Side-chain swaps in a nanobody against Replication factor A protein 3

The target was Replication factor A protein 3 from Ditylum brightwellii, the small subunit of a complex that binds single-stranded DNA. The site combined strands bearing hydrophobic side chains, a neighbouring polar loop, and an N-terminal stretch rich in glutamines and acidic residues.

Target sequence: MSQQQEDGEYPRLNSKMIQTDHSHIGSIISVIGSVVSNDGSVVTLRCADGGNARIAVDPSFDTQAGSVVEIVGLLESDRSVQHFVTREIGSDFDMEVYNSMLVDVHHNPKFAEYF

Starting nanobody sequence: QVQLVESGGGLVQAGGSLRLSCAASGFTGIILAVWWYRQAPGKEREWVAAISLTRGSTWYADSVKGRFTISRDNAKNTVYLQMNSLKPEDTAVYYCNVAEKISSTRPPQYWGQGTQVTVSA

The predicted pose of the binder on its target:
Amino acid sequence: MSQQQEDGEYPRLNSKMIQTDHSHIGSIISVIGSVVSNDGSVVTLRCADGGNARIAVDPSFDTQAGSVVEIVGLLESDRSVQHFVTREIGSDFDMEVYNSMLVDVHHNPKFAEYF
Amino acid sequence: QVQLVESGGGLVQAGGSLRLSCAASGFTGIILAVWWYRQAPGKEREWVAAISLTRGSTWYADSVKGRFTISRDNAKNTVYLQMNSLKPEDTAVYYCNVAEKISSTRPPQYWGQGTQVTVSA
């Protein structure tokens, strides 16, 4: 195996970070939240900070409203996230604790490897 | 076996052009996006351009916007970086980076070995 391969570890962003972070536009990011709605092309995700993110999806996206998921996708210039994969998280997930950890990691990227 | 092969680098005078290629083979999943990065000696690797293969969106670093164009040829599973109006500051090793969708896993990423671009004054 001669090709360099990295594990799929991607920056974790909440809704405020998605709206304000210029450094991740055009990059793959990770967003955890609950599915609010799906109009067939856009999923609204309620993120850990209580704000919303727009997830651009294709018709095969089948996650139910109310589910807590991780969306891994590409952050577009218009601040939507182009969906790549969904990972189920579960309803026991503590959004407030998660968001507190995200804010700490965002200010000091060294702590990302412990998160 | 996954392989990414960059090609098209070389020595060129300032104001010249080169076209880099990133040829992908051995992938079992869908290629989601391709990035070009570059690294000059003694500097950190910097992002240059990206293309989403699912929507076709493209992005460019400010330092190359208007001079470089990223594109794809789906028939050959190849992504190109057309570099025009080259400057000595563009001298670097250029790497392609690919994200692959494999079912529900976080997409793994792969790097090529790089191709040298040298722009003389």

All structures and binding outcomes here were computed, not measured. Residues are numbered sequentially along each chain, not by an antibody scheme.

In the starting model, the nanobody's first binding loop, CDR1, set Leu32 against target Phe84 and Trp35 against target Ile28. CDR2 met the region around target Glu76 and Gln82. CDR3 reached from target Val85 to the N-terminal stretch, which framework residues also held through hydrogen bonds.

1. Engineered into the starting nanobody, Arg106Ile/Gln109His/Tyr110Thr greatly loosened predicted binding. Arg106 had formed salt bridges with target Glu9 and Glu70, Gln109 had shared a backbone hydrogen bond with target Glu6, and Tyr110 had rested on target Gln5. The variant could not be placed reliably, so the loss of charge pairing is only a possible cause. The starting design was kept.

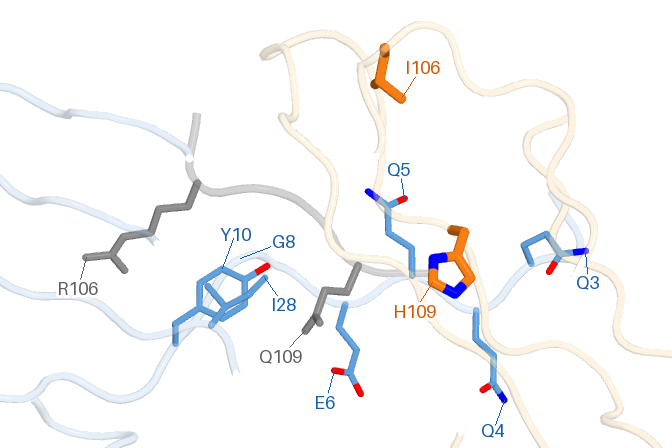
Arg106Ile/Gln109His is laid onto the earlier pose near target Gln5, Glu6 and Tyr10, with old side chains gray, new ones orange and target residues blue. These views use one predicted model apiece and draw its polar contacts as dashes; some don't hold up in repeat predictions, and the text doesn't count them.

2. The binder with Leu32Arg/Lys101Asn was a far weaker predicted hit than the starting design. Leu32 had touched target Phe84, while Lys101 had hydrogen-bonded to that residue's backbone and lain against target Val85. No trustworthy pose emerged, but a charge beside an aromatic patch and a shorter reach to the backbone could each have hurt.

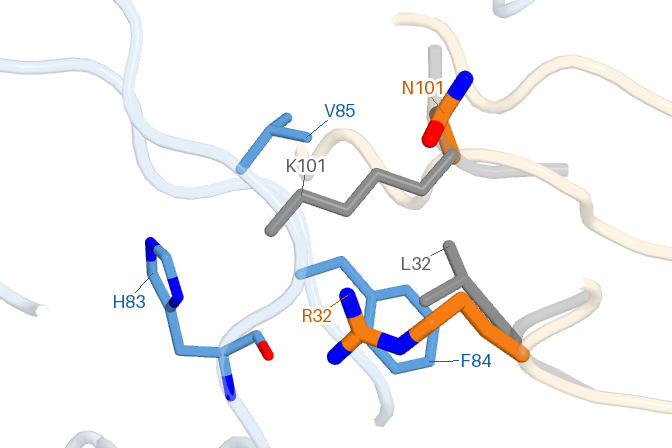
Leu32Arg/Lys101Asn is overlaid on the earlier pose beside target His83, Phe84 and Val85.

3. With Ala33Met/Pro107Leu adopted, the target was expected to be held much more tightly. Ala33 had only grazed target Leu74, whereas Met33 reached target Ile28, Leu74 and Phe84. Pro107 had sat on target Val72 and Val85; Leu107 nestled among target Tyr10, Ile28, Phe84 and Val85. Binder Ser104 and Thr105 also gained backbone hydrogen bonds to target Thr86 and Arg87, although a few contacts elsewhere were lost. Fuller burial of the hydrophobic patch probably helped, though this round could not separate the swaps. This became the best design so far.

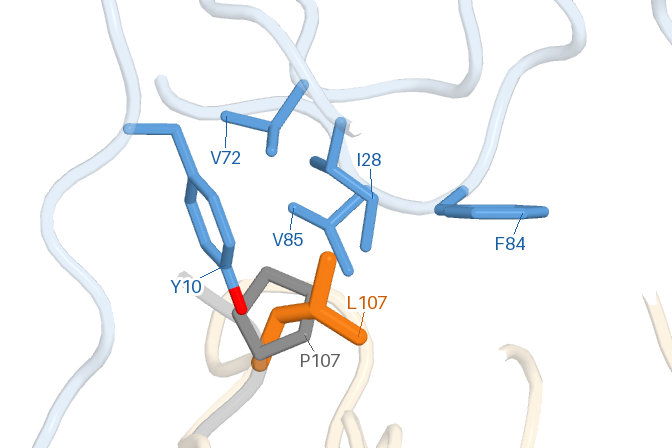
Pro107Leu is shown among target Tyr10, Ile28, Val72, Phe84 and Val85.

4. Checked in silico, Ser57Leu/Ala99Pro/Leu107Met looked like a severe downgrade. Binder Ser57 and Ala99 had made only glancing contact, while Leu107 had occupied the hydrophobic patch. The new binding geometry was uncertain. Proline may have distorted the base of CDR3, or flexible methionine may have fitted less well than branched leucine.

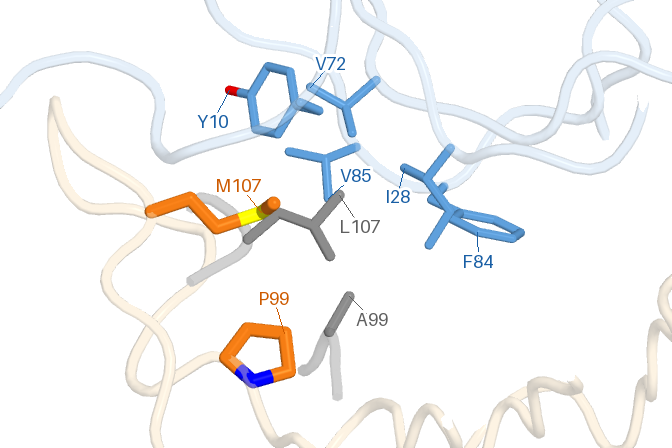
Ala99Pro/Leu107Met is shown near target Tyr10, Ile28 and Phe84.

5. Introduced into the binder, Pro108Arg left predicted affinity about the same. Proline had skimmed the target's N-terminal stretch, and arginine now leaned on target Gln5 and formed a salt bridge with target Asp7. However, binder Met33 lost contact with target Ile28, and binder Leu107 lost its backbone hydrogen bond to target Tyr10. Gains and losses may have cancelled, and the swap was not adopted in this round.

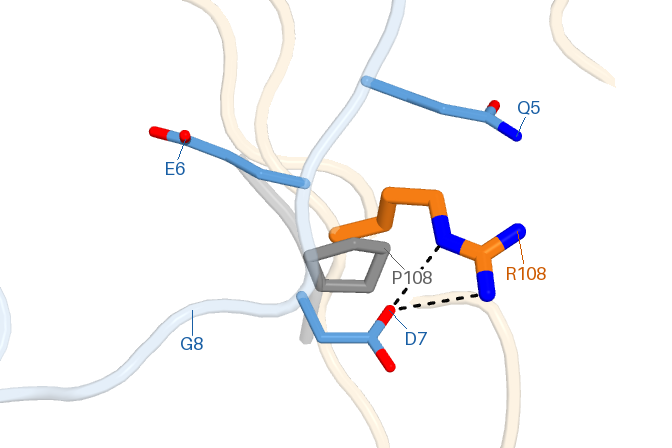
Pro108Arg is shown beside target Gln5, Glu6, Asp7 and Gly8.

6. The Gln109Glu mutant was predicted to bind less avidly than the best design so far. Glutamine had rested against target Tyr10; glutamate instead touched target Gly8 and made a backbone hydrogen bond with target Glu6. The two side chains are similar in size, so the likely problem was a negative charge near target Glu6, Asp7 and Glu9.

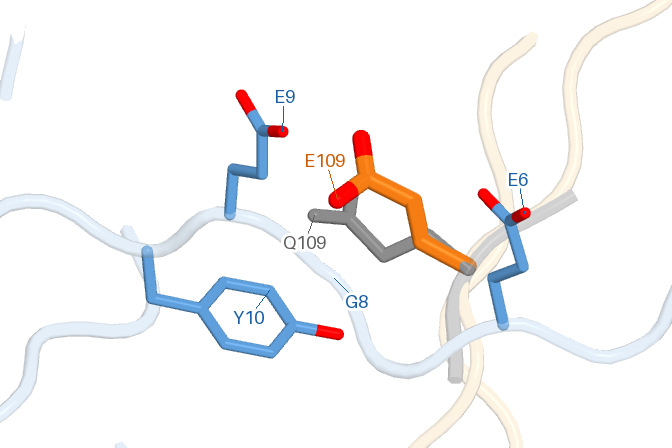
Gln109Glu is shown with target Glu6, Gly8, Glu9 and Tyr10.

7. Built into the best design so far, Pro108Arg/Gln109Glu sharply loosened modelled binding. The original pair had lain along the target's N-terminal stretch, but the variant had no dependable pose to compare. Adding a neighbouring positive charge evidently did not rescue the glutamate.

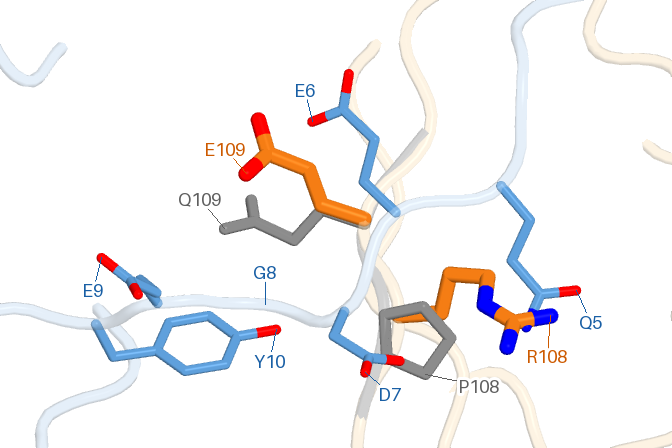
Pro108Arg/Gln109Glu is laid onto the earlier pose along target Gln5 through Tyr10.

8. The binder carrying Thr54Asn/Trp59Ser was computed to be a weaker hit. Binder position 54 made no lasting contact before or after. Trp59 had covered target Gly26 and Leu74 and hydrogen-bonded to target Ser77, and serine kept none of this. Losing the broad indole ring was the likelier cause, although it was not tested alone.

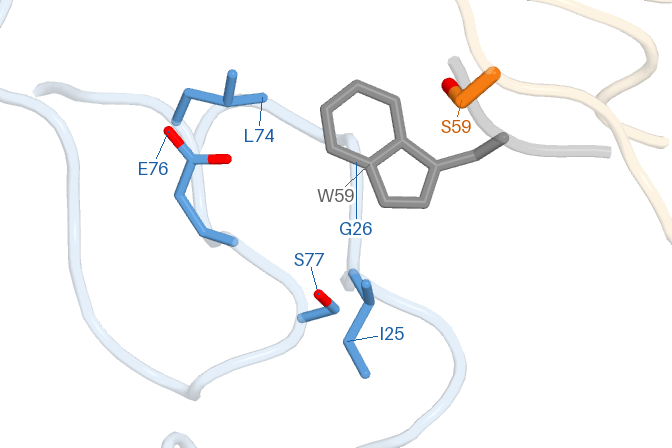
Trp59Ser is shown near target Gly26, Leu74, Glu76 and Ser77.

9. Were Leu32Phe/Ser104Thr adopted, the target was predicted to be held far more weakly. Leu32 had met target Phe84, and Ser104 had paired backbone to backbone with target Thr86. No pose was convincing. A larger ring might have crowded the first contact, or threonine's branching might have disturbed the second.

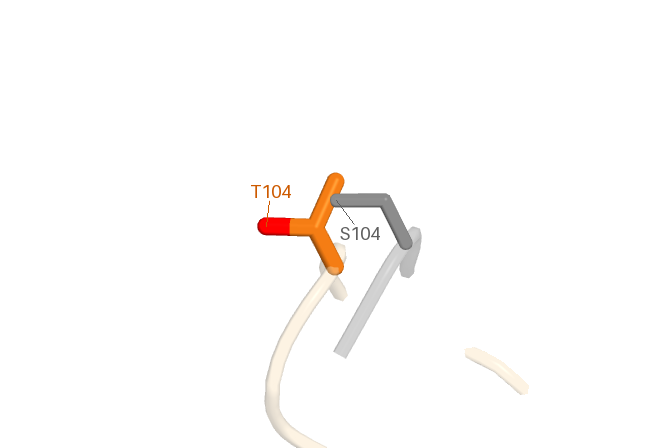
Ser104Thr is shown with no target residue close enough to be drawn.

10. Assessed computationally, Thr105Leu/Arg106Thr looked like a large downgrade. Leu105 preserved the backbone hydrogen bond to target Arg87. Arg106, however, had been forming a salt bridge with target Asp7, whereas Thr106 only brushed target Val85. Binder Ser104 also lost its bond to target Thr86, suggesting that both charge pairing and loop alignment suffered.

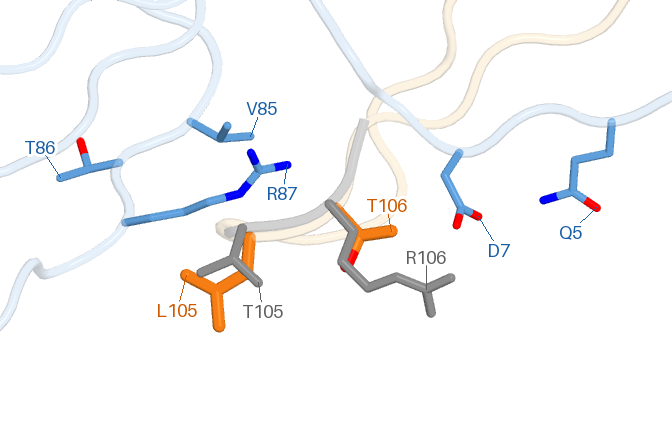
Thr105Leu/Arg106Thr is shown with target Asp7, Val85, Thr86 and Arg87.

11. Introduced alone, Leu32Tyr badly compromised predicted affinity. Leucine had lain against target Phe84, and the tyrosine variant could not be positioned with confidence. Together with rounds 2 and 9, this suggested that the spot suits a moderate aliphatic side chain better than a longer or bulkier one.

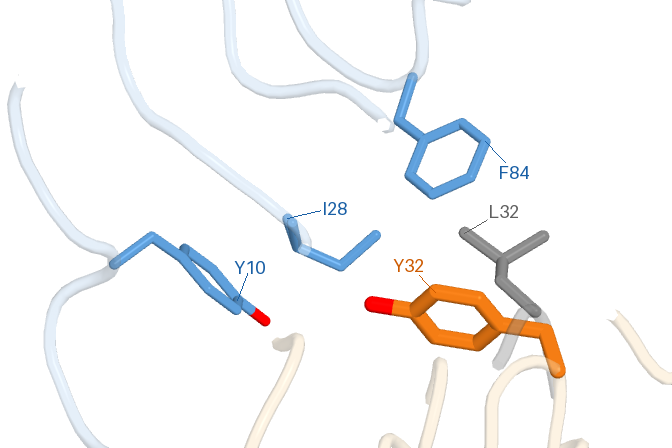
Leu32Tyr is shown near target Tyr10, Ile28 and Phe84.

12. The Ile30Pro/Thr54Ile/Pro108Arg mutant was expected to bind more avidly than the best design so far. Binder position 30 had no steady contact either way. Ile54 reached target Gln82, which threonine had no longer held, and Arg108 again paired with target Asp7. In CDR2, Arg55 gained a salt bridge to target Asp78 and Ser57 a hydrogen bond to target Glu76, while a few contacts around the hydrophobic patch lapsed. Because Pro108Arg alone had been neutral, the gain probably required one or both of the other swaps. All three were carried forward.

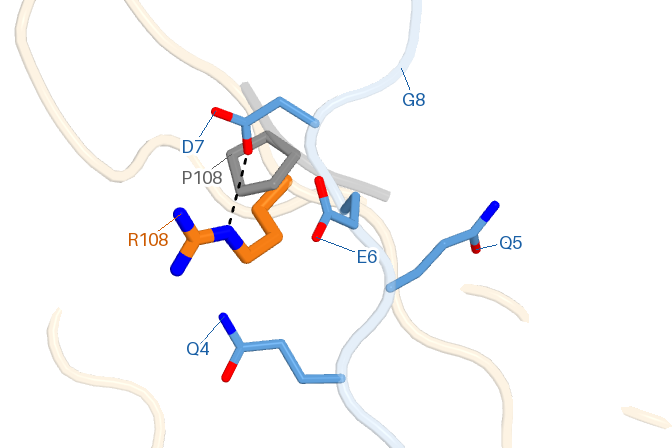
Pro108Arg is shown alongside target Gln4 through Gly8.

13. Engineered into this new design, Lys101Val/Arg106Ile/Tyr110Asp greatly weakened computed binding. Lys101 had bonded to the backbone of target Phe84, Arg106 had paired with target Asp7, and Tyr110 had lightly touched the target's N-terminal glutamines. No reliable pose was found. Removing positive charges and adding a negative one plausibly suited this acidic region poorly.

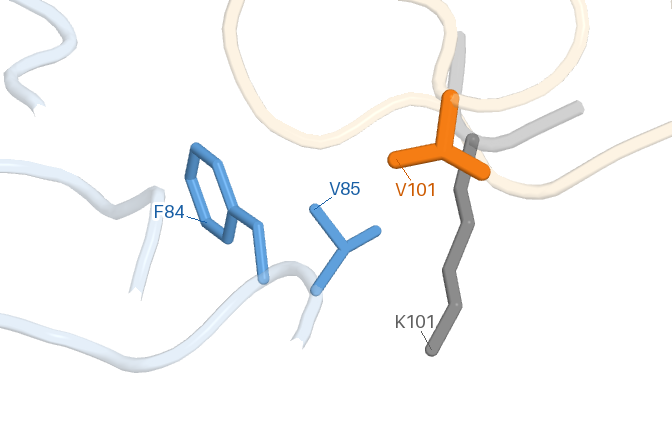
Lys101Val is overlaid on the earlier pose beside target Phe84 and Val85.

14. The binder with Gln109Glu was a far weaker predicted hit than the best design so far. Glutamate retained glutamine's packing and hydrogen bond with target Tyr10, so the local contacts did not explain the drop. Elsewhere, binder Arg55 lost its salt bridge to target Asp78. As in round 6, repulsion from the acidic stretch was a reasonable inference.

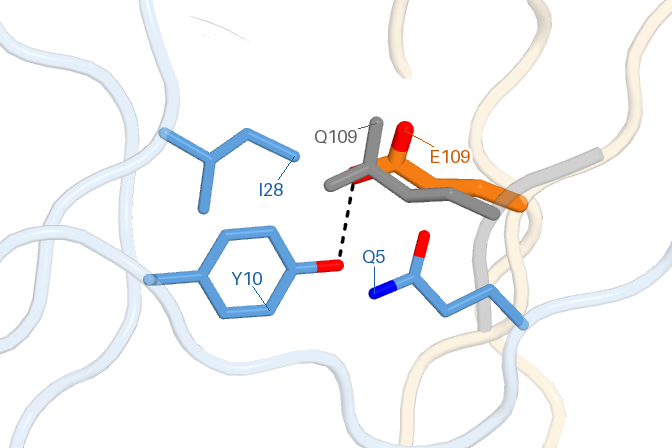
Gln109Glu is shown with target Gln5, Tyr10 and Ile28.

15. With Trp35Tyr/Leu107Trp in place, the target was expected to be held much more weakly. Trp35 had hydrogen-bonded to the backbone of target Gly26 and touched target Ile28, while Leu107 had filled the adjoining hydrophobic patch. The variant's placement was doubtful. Tyrosine may have missed the hydrogen bond, or tryptophan may have been too large for leucine's space.

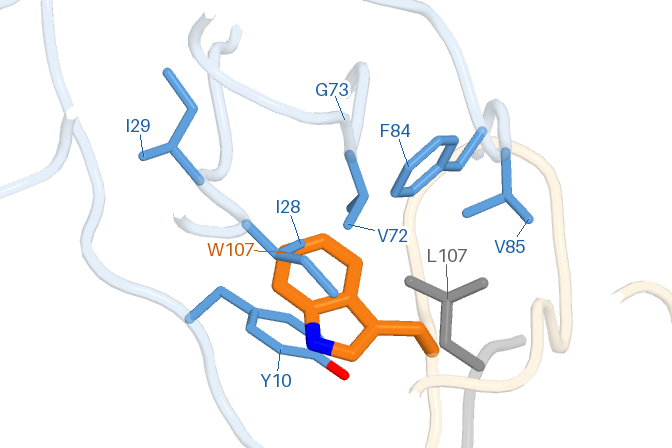
Leu107Trp is laid onto the earlier pose among target Tyr10, Ile28, Val72, Phe84 and Val85.

16. Checked in silico, Met33Ala looked like an upgrade. Restoring alanine gave up methionine's contacts with target Leu74 and Phe84, while binder Arg55 gained a hydrogen bond to target Gln82. The contacts explain this only partly; perhaps the smaller residue let its neighbours settle. The swap was kept, and it pointed to Leu107 as the likelier source of the gain in round 3.

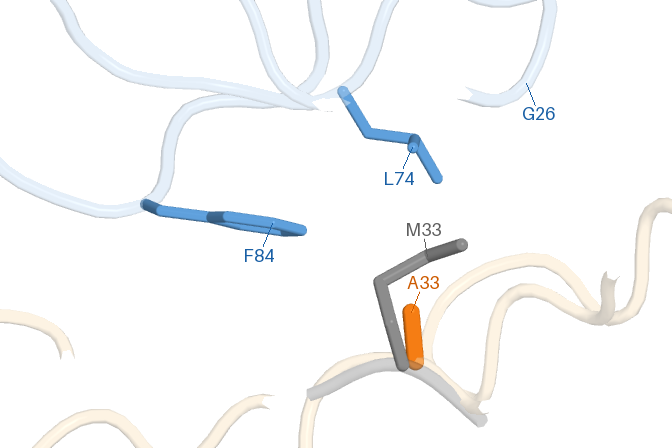
Met33Ala is shown near target Gly26, Leu74 and Phe84.

The best design overall came from round 16. It carried Ile30Pro/Thr54Ile/Pro107Leu/Pro108Arg, had a confidently modelled interface, and was predicted to bind far better than the starting nanobody.

Final sequence: QVQLVESGGGLVQAGGSLRLSCAASGFTGPILAVWWYRQAPGKEREWVAAISLIRGSTWYADSVKGRFTISRDNAKNTVYLQMNSLKPEDTAVYYCNVAEKISSTRLRQYWGQGTQVTVSA

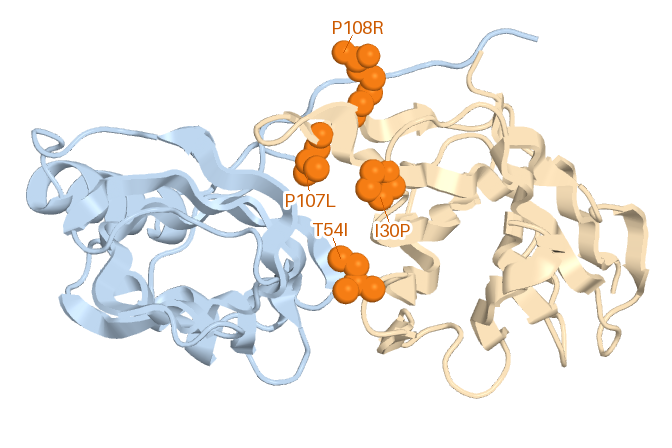
The whole final complex is shown with the target pale blue, the binder pale orange and the side chains that differ from the start as orange spheres.

Against this target, the predictions favored a close hydrophobic fit over sheer bulk. The patch formed by target Tyr10, Ile28, Phe84 and Val85 was best served by binder Leu32, Trp35 and Leu107, with a small alanine at position 33. In CDR2, they favored Trp59 over target Leu74, and Arg55 and Ser57 facing the acidic region around target Glu76. Binder Ile54 added packing there, though its contribution was never separated from those of Pro30 and Arg108.

In CDR3, the favored design kept Lys101, Arg106 and a neutral Gln109, along with backbone hydrogen bonds from Ser104 and Thr105 to the target strand. The predictions argued against tyrosine at binder position 32 and a negative charge at 109. Less directly, since those swaps came in groups, they also argued against shrinking binder Trp59, replacing Leu107 or stripping positive charge from CDR3.